Side-chain substitutions in a minibinder against a peptidase M15C domain

The starting design was a helical minibinder of 78 residues, modelled with its second and fourth helices against a peptidase M15C domain-containing protein from Hyphomicrobiales. All structures were computed, and outcomes reflect predicted interface scores rather than measured affinities.

Target sequence: MQNHAANLKALDPALAKVVRKAQADNPGLRFVIGSGRRDGRLQRQAVAWGWSKALDSPHRSGRAVDLWPLDHEGHVHFDPEAQNRIAAAMKRAAMASSVAIRWGGHFHGFKNRDRSHFELVSP

Starting design: MIDEIVEEFRKFLEEFFKKVDDLNVDPHDVIELYRRRVLEKKFPEELKSMSDDELEELMNRLMNAFFKKVRELKAARQ

In silico complex, binder last:
Amino acid sequence: MQNHAANLKALDPALAKVVRKAQADNPGLRFVIGSGRRDGRLQRQAVAWGWSKALDSPHRSGRAVDLWPLDHEGHVHFDPEAQNRIAAAMKRAAMASSVAIRWGGHFHGFKNRDRSHFELVSP
Amino acid sequence: MIDEIVEEFRKFLEEFFKKVDDLNVDPHDVIELYRRRVLEKKFPEELKSMSDDELEELMNRLMNAFFKKVRELKAARQ
């Protein structure tokens, strides 16, 4: 796991508040912050390898976050049931915090549906 | 069919991590590179025929393969 506190600090304060509350309200729920705000090193590397099309995303502004479930050994493991549990916790935390979010589990297609993805709703 | 795509991804990761020593790369970027460089060339019709559920299964298995490889590389460095 990366530095969790630093990853939270990189997010928009509203989204960070929701993540903190989801964890606080669900102490047995295990996940890590996978992606928040990309830095310039990854961006330059992505352009050099022809990945440039993915650089315009809400992750660049801290308005999106990926939460990756952990298994019992503490390893990241993408299991839909675990992903759904995290999404439920996030939705409850967002409602309690009066923050509007969208969950990527309702998106469609290979590049779009992502049960780990959460983003702030634009004004 | 998903098994074959995932096995090709494991081979891709072997070559990718010979060139990249940063284990903290974003897996979405790596999978996008794989899609463009390998997947669309070797499995174009398979991708076109996959349902949303099949595409989600594929993405989850690619992500799990990525993290398994990263764990192996981290263990080898300790």
């Amino acid at each position: 796991m990366q530095n969790h506190a630093a990853n939270l600090k990189a997010l928009d304060p509203a989204l960070a508040k929701v993540v903190r509350k989801a964890q606080a309200d669900n102490p047995g729920l295990r996940f890590v912050i996978g992606s928040g705000r990309r830095d310039g090193r990854l961006q330059r590397q992505a352009v050099a390898w022809g990945w440039s099309k993915a650089l315009d995303s809400p992750h660049r502004s801290g308005r999106a976050v990926d939460l990756w479930p952990l298994d019992h050994e503490g390893h990241v493991h993408f299991d839909p049931e675990a992903q759904n549990r995290i999404a439920a916790a996030m939705k409850r935390a967002a409602m309690a915090s009066s923050v509007a979010i969208r969950w990527g589990g309702h998106f469609h297609g290979f590049k779009n549906r992502d049960r780990s993805h959460f983003e702030l709703v634009s004004p | 069919m998903i098994d074959e795509i995932v096995e090709e991804f494991r081979k891709f990761l072997e070559e990718f991590f010979k060139k990249v020593d940063d284990l903290n790369v974003d897996p979405h970027d790596v999978i996008e590179l794989y899609r463009r460089r390998v997947l669309e060339k070797k499995f174009p019709e398979e991708l076109k025929s996959m349902s949303d559920d099949e595409l989600e299964e594929l993405m989850n298995r690619l992500m799990n393969a990525f993290f398994k490889k990263v764990r192996e590389l981290k263990a080898a460095r300790q």

On binder helix 2, Leu33 rested against target Trp49 and Trp51, and His28 hydrogen-bonded to target Asp114. Helix 4 placed Leu55, Leu58, Met59 and Leu62 around target Phe110, while its Asp53 and Glu56 paired with target Arg113. Farther along that helix, Met63, Asn64 and Phe67 covered a target patch that included Trp68 and Phe78. Each candidate carried binder substitutions made in the working design, the best obtained up to that point.

The first candidate combined L33K, at the leucine touching target Trp49 and Trp51, with F67Y, at the ring contacting target Trp68, Val76 and Phe78. It was predicted to bind worse. No reliable pose emerged, and the effects of the added charge and hydroxyl could not be separated.

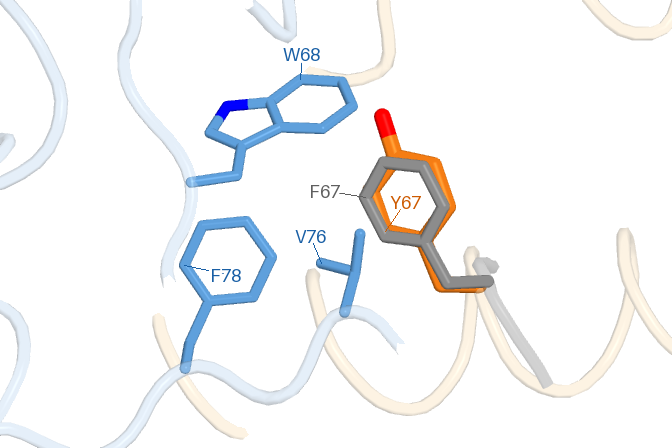
F67Y beside target Trp68, Val76 and Phe78, with the old side chain gray, the new one orange and target residues blue. These views use one predicted model apiece and draw its polar contacts as dashes; the text follows the consensus of the predictions, so the two can differ.

D26N and R36Y replaced a loop aspartate salt-bridged to target Arg38 and a helix 2 arginine that grazed target Gly50 and Trp51. The pair was inferior by the score. Its placement was uncertain, though neutralizing the aspartate may have weakened the attraction to target Arg38.

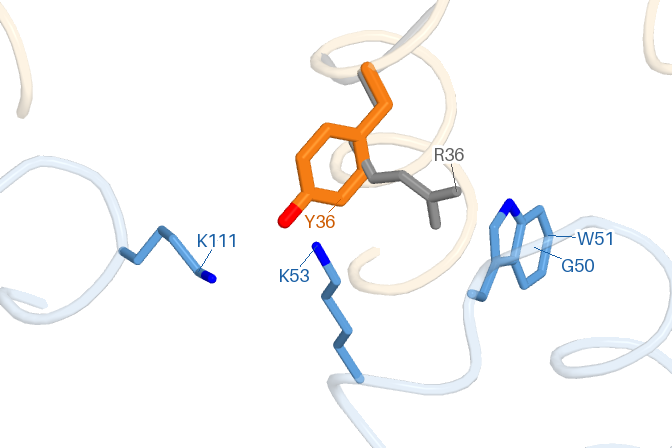
R36Y overlaid on the earlier pose, near target Gly50, Trp51, Lys53 and Lys111.

H28N altered the hydrogen-bond partner of target Asp114, while F67Y again changed the ring facing target Trp68, Val76 and Phe78. This candidate was computed to be strongly unfavorable and could not be positioned with confidence. A hydroxyl may suit that nonpolar patch poorly, but F67Y was never tested alone.

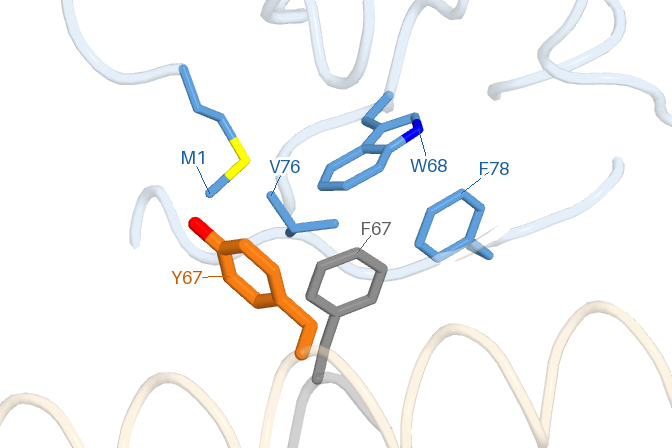
F67Y with target Met1, Trp68, Val76 and Phe78.

V30N, at a helix 2 position without lasting target contact, accompanied L33K at the leucine beside target Trp49 and Trp51. Predicted binding was essentially unchanged, and the starting design was retained. Neither new residue engaged the target steadily, but the pose shifted, bringing binder Ile31 and Met59 against target Trp49. This may have offset contacts lost at target Phe110 and Phe78.

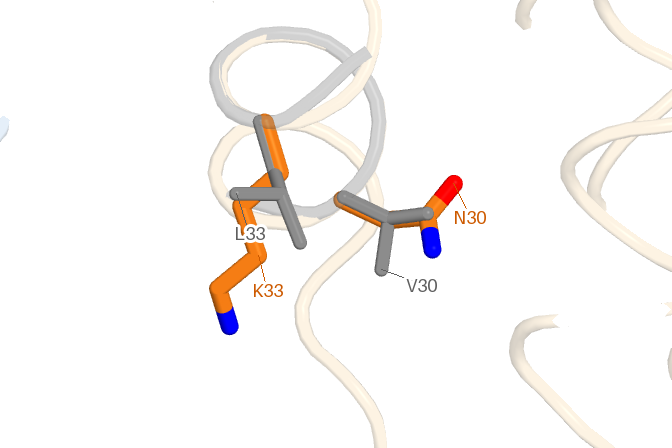
L33K and V30N, with the old binder overlaid on the new pose and no target residue close enough to draw.

D26Y replaced the partner of target Arg38, and N64T an asparagine that touched target His77 and Phe78 and hydrogen-bonded to the latter's backbone. Together they were expected to reduce affinity greatly. No dependable pose was found, and disruption of either polar link could have been responsible.

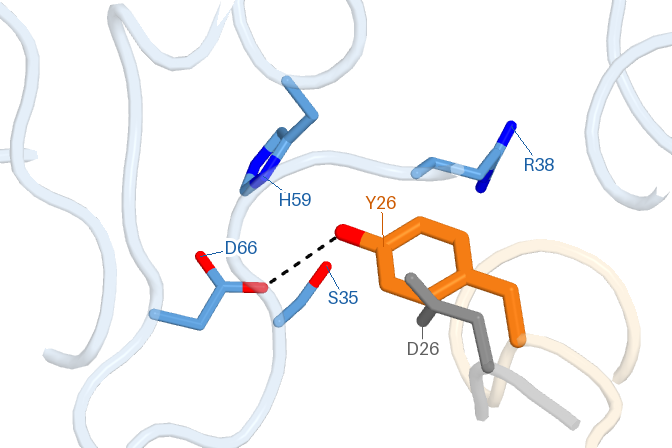
D26Y with target Ser35, Arg38, His59 and Asp66.

In helix 4, D52Y and M59L changed an aspartate hydrogen-bonded to target His108 and a methionine lying against target Phe110. The result was computed to be unfavorable. The binding geometry was unresolved, although a bulky ring or a branched side chain might fit this target loop poorly.

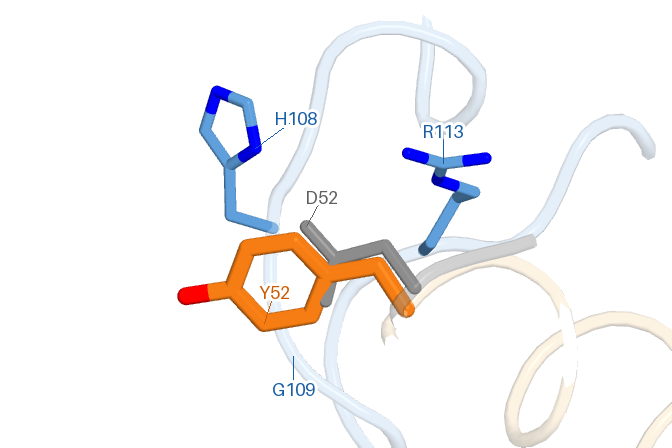
D52Y with target His108, Gly109 and Arg113.

E8D shortened a helix 1 residue outside the interface, while D52E lengthened the partner of target His108. The candidate was comparable by the score and was not adopted. Binder Glu52 touched target His108, hydrogen-bonded to the Gly109 backbone and formed a salt bridge with Arg113, apparently an even exchange for the original bond.

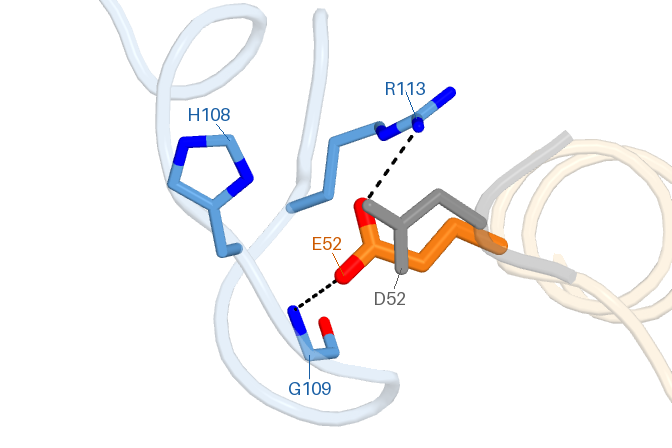
D52E with target His108, Gly109 and Arg113.

R36D reversed the charge of the residue brushing target Gly50 and Trp51. Little change in affinity was expected, and the arginine was kept. Binder Asp36 hydrogen-bonded to target Ser52, and contacts appeared elsewhere with target Trp51 and Leu55. Losses at target Trp49 and Phe110 may have cancelled these gains.

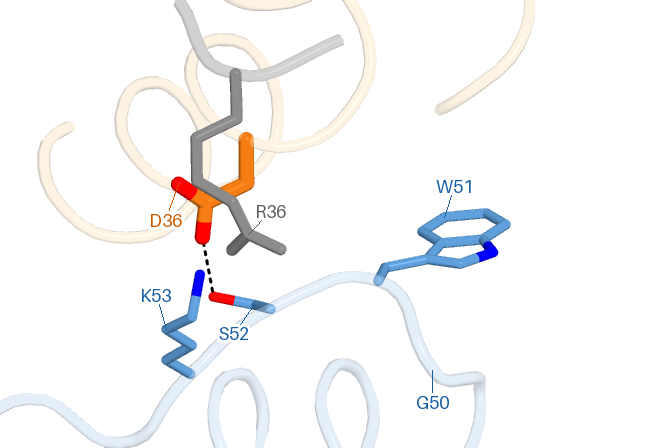
R36D with target Gly50, Trp51, Ser52 and Lys53.

N64V alone replaced the asparagine lying against target His77 and bonded to the backbone of target Phe78. It was predicted to bind far worse and yielded no trustworthy pose. Valine is similar in size but has no polar side-chain group, suggesting that the amide's hydrogen bond helped anchor helix 4.

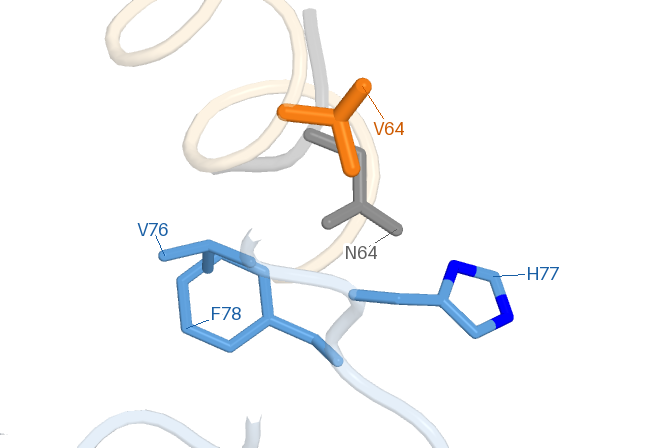
N64V with target Val76, His77 and Phe78.

F16T, at a helix 1 residue marginally touching target Trp49, was paired with N64L at the same partner of target Phe78. By the score, this candidate was markedly inferior. Its pose was uncertain, but leucine also cannot supply the hydrogen bond, which could explain the result without excluding an effect of F16T.

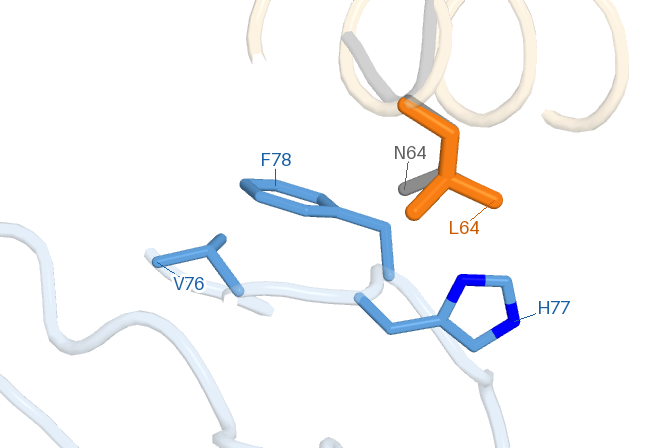
N64L overlaid on the earlier pose, with target Val76, His77 and Phe78.

M63I and N64L changed neighbors that together contacted target Trp68, His77 and Phe78. A large reduction in affinity was expected. Again the binder could not be placed reliably, consistent with a need for Asn64, while the contribution of M63I remained unknown.

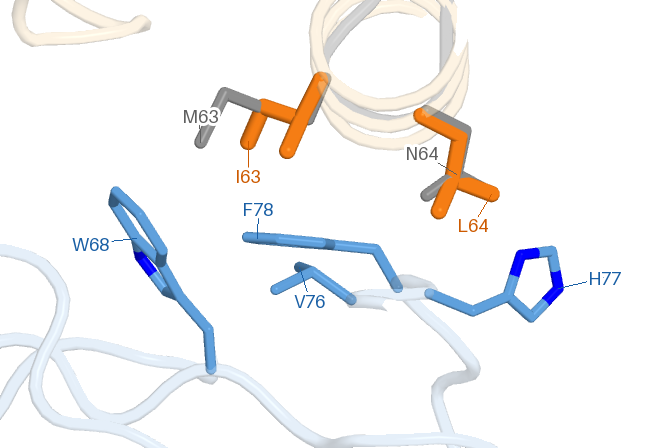
M63I and N64L overlaid on the earlier pose, with target Trp68, Val76, His77 and Phe78.

L33I exchanged the leucine against target Trp49 and Trp51 for its isomer. The substitution was computed to be neutral and was not carried forward. Binder Ile33 touched only target Trp51, so contact with both rings appeared dispensable.

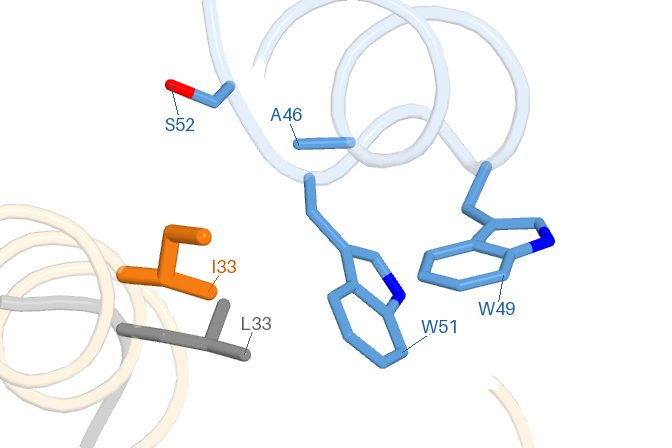
L33I with target Ala46, Trp49, Trp51 and Ser52.

D52E, at the partner of target His108, was next combined with M59K, at the methionine against target Phe110. This candidate was predicted to bind far better and became the working design. Binder Glu52 hydrogen-bonded to the backbone of target Gly109. Binder Lys59 preserved the contact with target Phe110 and added hydrogen bonds to the backbone of Phe110, Lys111 and Arg113. Lysine resembles methionine in its long nonpolar stem, but ends in an ammonium group that can donate to several carbonyls. Because D52E had been neutral alongside E8D, the lysine was the likelier source of the gain, although the two substitutions may have cooperated.

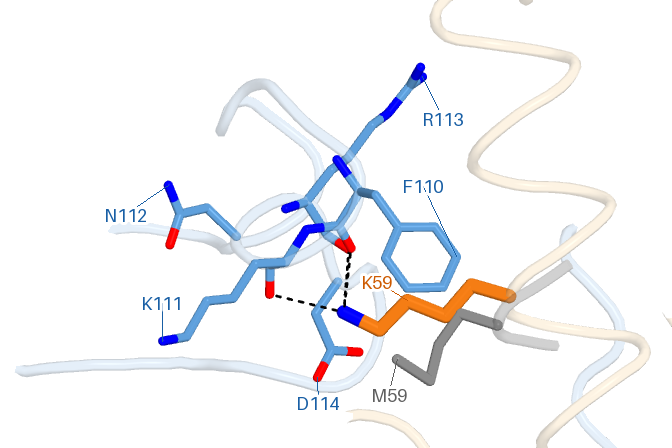
M59K with the target loop from Phe110 to Asp114.

E56D shortened a helix 4 glutamate that formed salt bridges with target Arg113 and Arg115. It was expected to enhance affinity and was added to the working design. Binder Asp56 touched both arginines but bridged only to Arg113. Binder Leu39 and Leu47 now reached target Phe110, and binder Glu52 moved its hydrogen bond from target Gly109 to His108. Meanwhile, binder Asp53 lost its salt bridge and Lys59 its nonpolar contact with target Phe110. The shorter acid may have let the target loop settle more snugly against the binder.

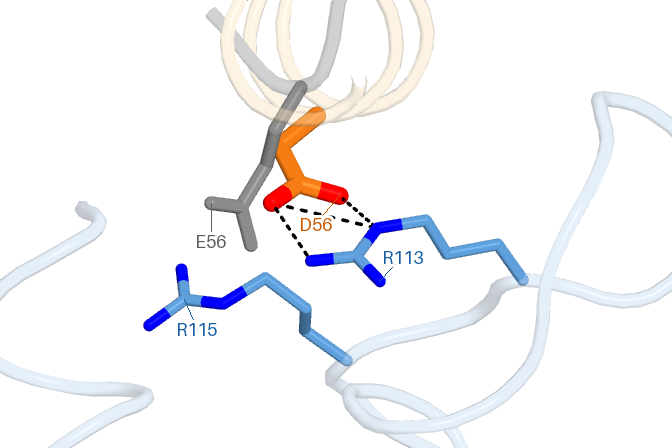
E56D with target Arg113 and Arg115.

D22P replaced a loop aspartate paired with target Arg37 and Arg41, though also near target Asp39, and L47F enlarged a helix 3 residue touching target Phe110. The candidate was inferior by the score. Binder Phe47 still met Phe110, but binder Pro22 made no persistent contact, Leu39 lost its hold on target Phe110, and Glu52 lost its bond to target His108. Either the missing salt bridges or crowding by the larger ring could account for the decline.

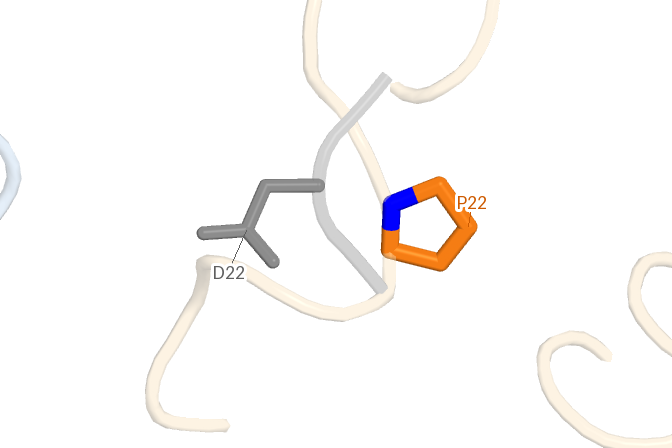
D22P, with the old binder overlaid on the new pose and no target residue close enough to draw.

D53E lengthened a helix 4 acid that no longer contacted the target consistently. Predicted binding stayed about level, and the aspartate was retained. The glutamate was equally unengaged, which probably explained the lack of effect.

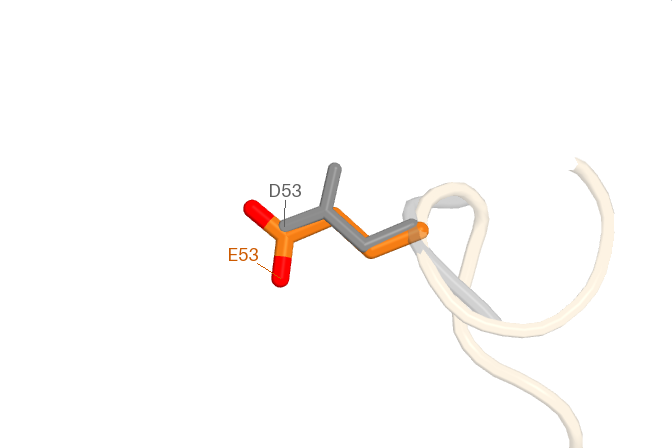
D53E, with no target residue within drawing distance.

K19Y changed a helix 1 lysine that skimmed target Trp49, and L33M the leucine now resting only on target Trp51. The pair was computed to be roughly neutral and was set aside. Binder Tyr19 and Phe12 met target Trp49, while binder Met33 reached target Ala46, Trp49 and Trp51. The contacts did not explain why this extra packing brought no benefit.

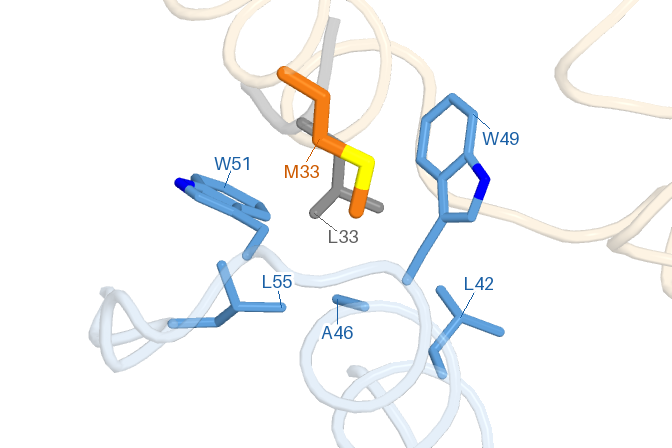
L33M with target Leu42, Ala46, Trp49, Trp51 and Leu55.

R35K replaced a helix 2 arginine lying against target Phe110. No appreciable change in affinity was expected, so the working design stood. Binder Lys35 kept that contact, whereas Leu58 and Leu62 lost theirs with the same ring. New interactions of binder Asp29 with target Ser57 and binder Leu55 with target Arg113 may have compensated.

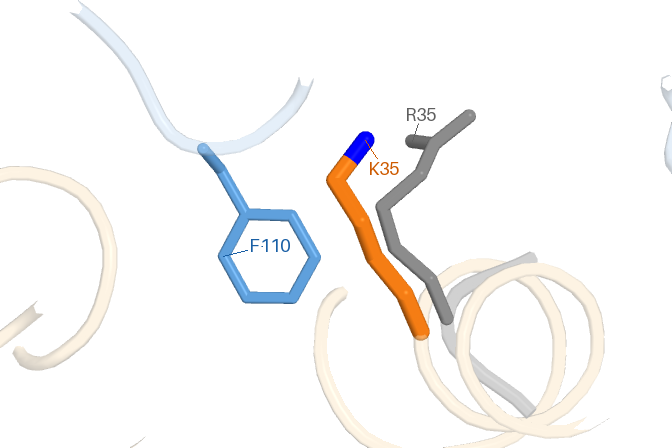
R35K with target Phe110.

The best design overall carried D52E, E56D and M59K. It had a confidently modelled interface and was predicted to bind far better than the starting design.

Final design: MIDEIVEEFRKFLEEFFKKVDDLNVDPHDVIELYRRRVLEKKFPEELKSMSEDELDELKNRLMNAFFKKVRELKAARQ

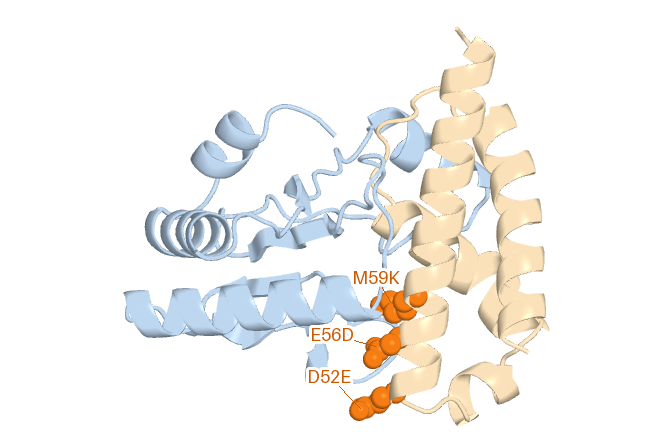
The final complex, with the target pale blue, the binder pale orange and the substituted side chains as orange spheres.

The predictions favored a binder whose helix 4 held two sites. At the target loop from His108 to Arg115, they favored lysine at binder position 59 for backbone hydrogen bonds, together with glutamate at 52 and the shorter aspartate at 56 beside target Arg113. Binder Ile31 and leucines 39, 47, 55, 58 and 62 gave target Phe110 a nonpolar surround. At target Trp68 and Phe78, the clearest preference was for the amide of binder Asn64, flanked by nonpolar Met63 and Phe67.

The predictions argued most strongly against aliphatic residues at binder position 64. Paired substitutions also cautioned, less conclusively, against tyrosine at 52 or 67 and against removing binder Asp22, Asp26 or His28. Binder position 33 tolerated several side chains, and added packing around target Trp49 and Trp51 offered no predicted advantage.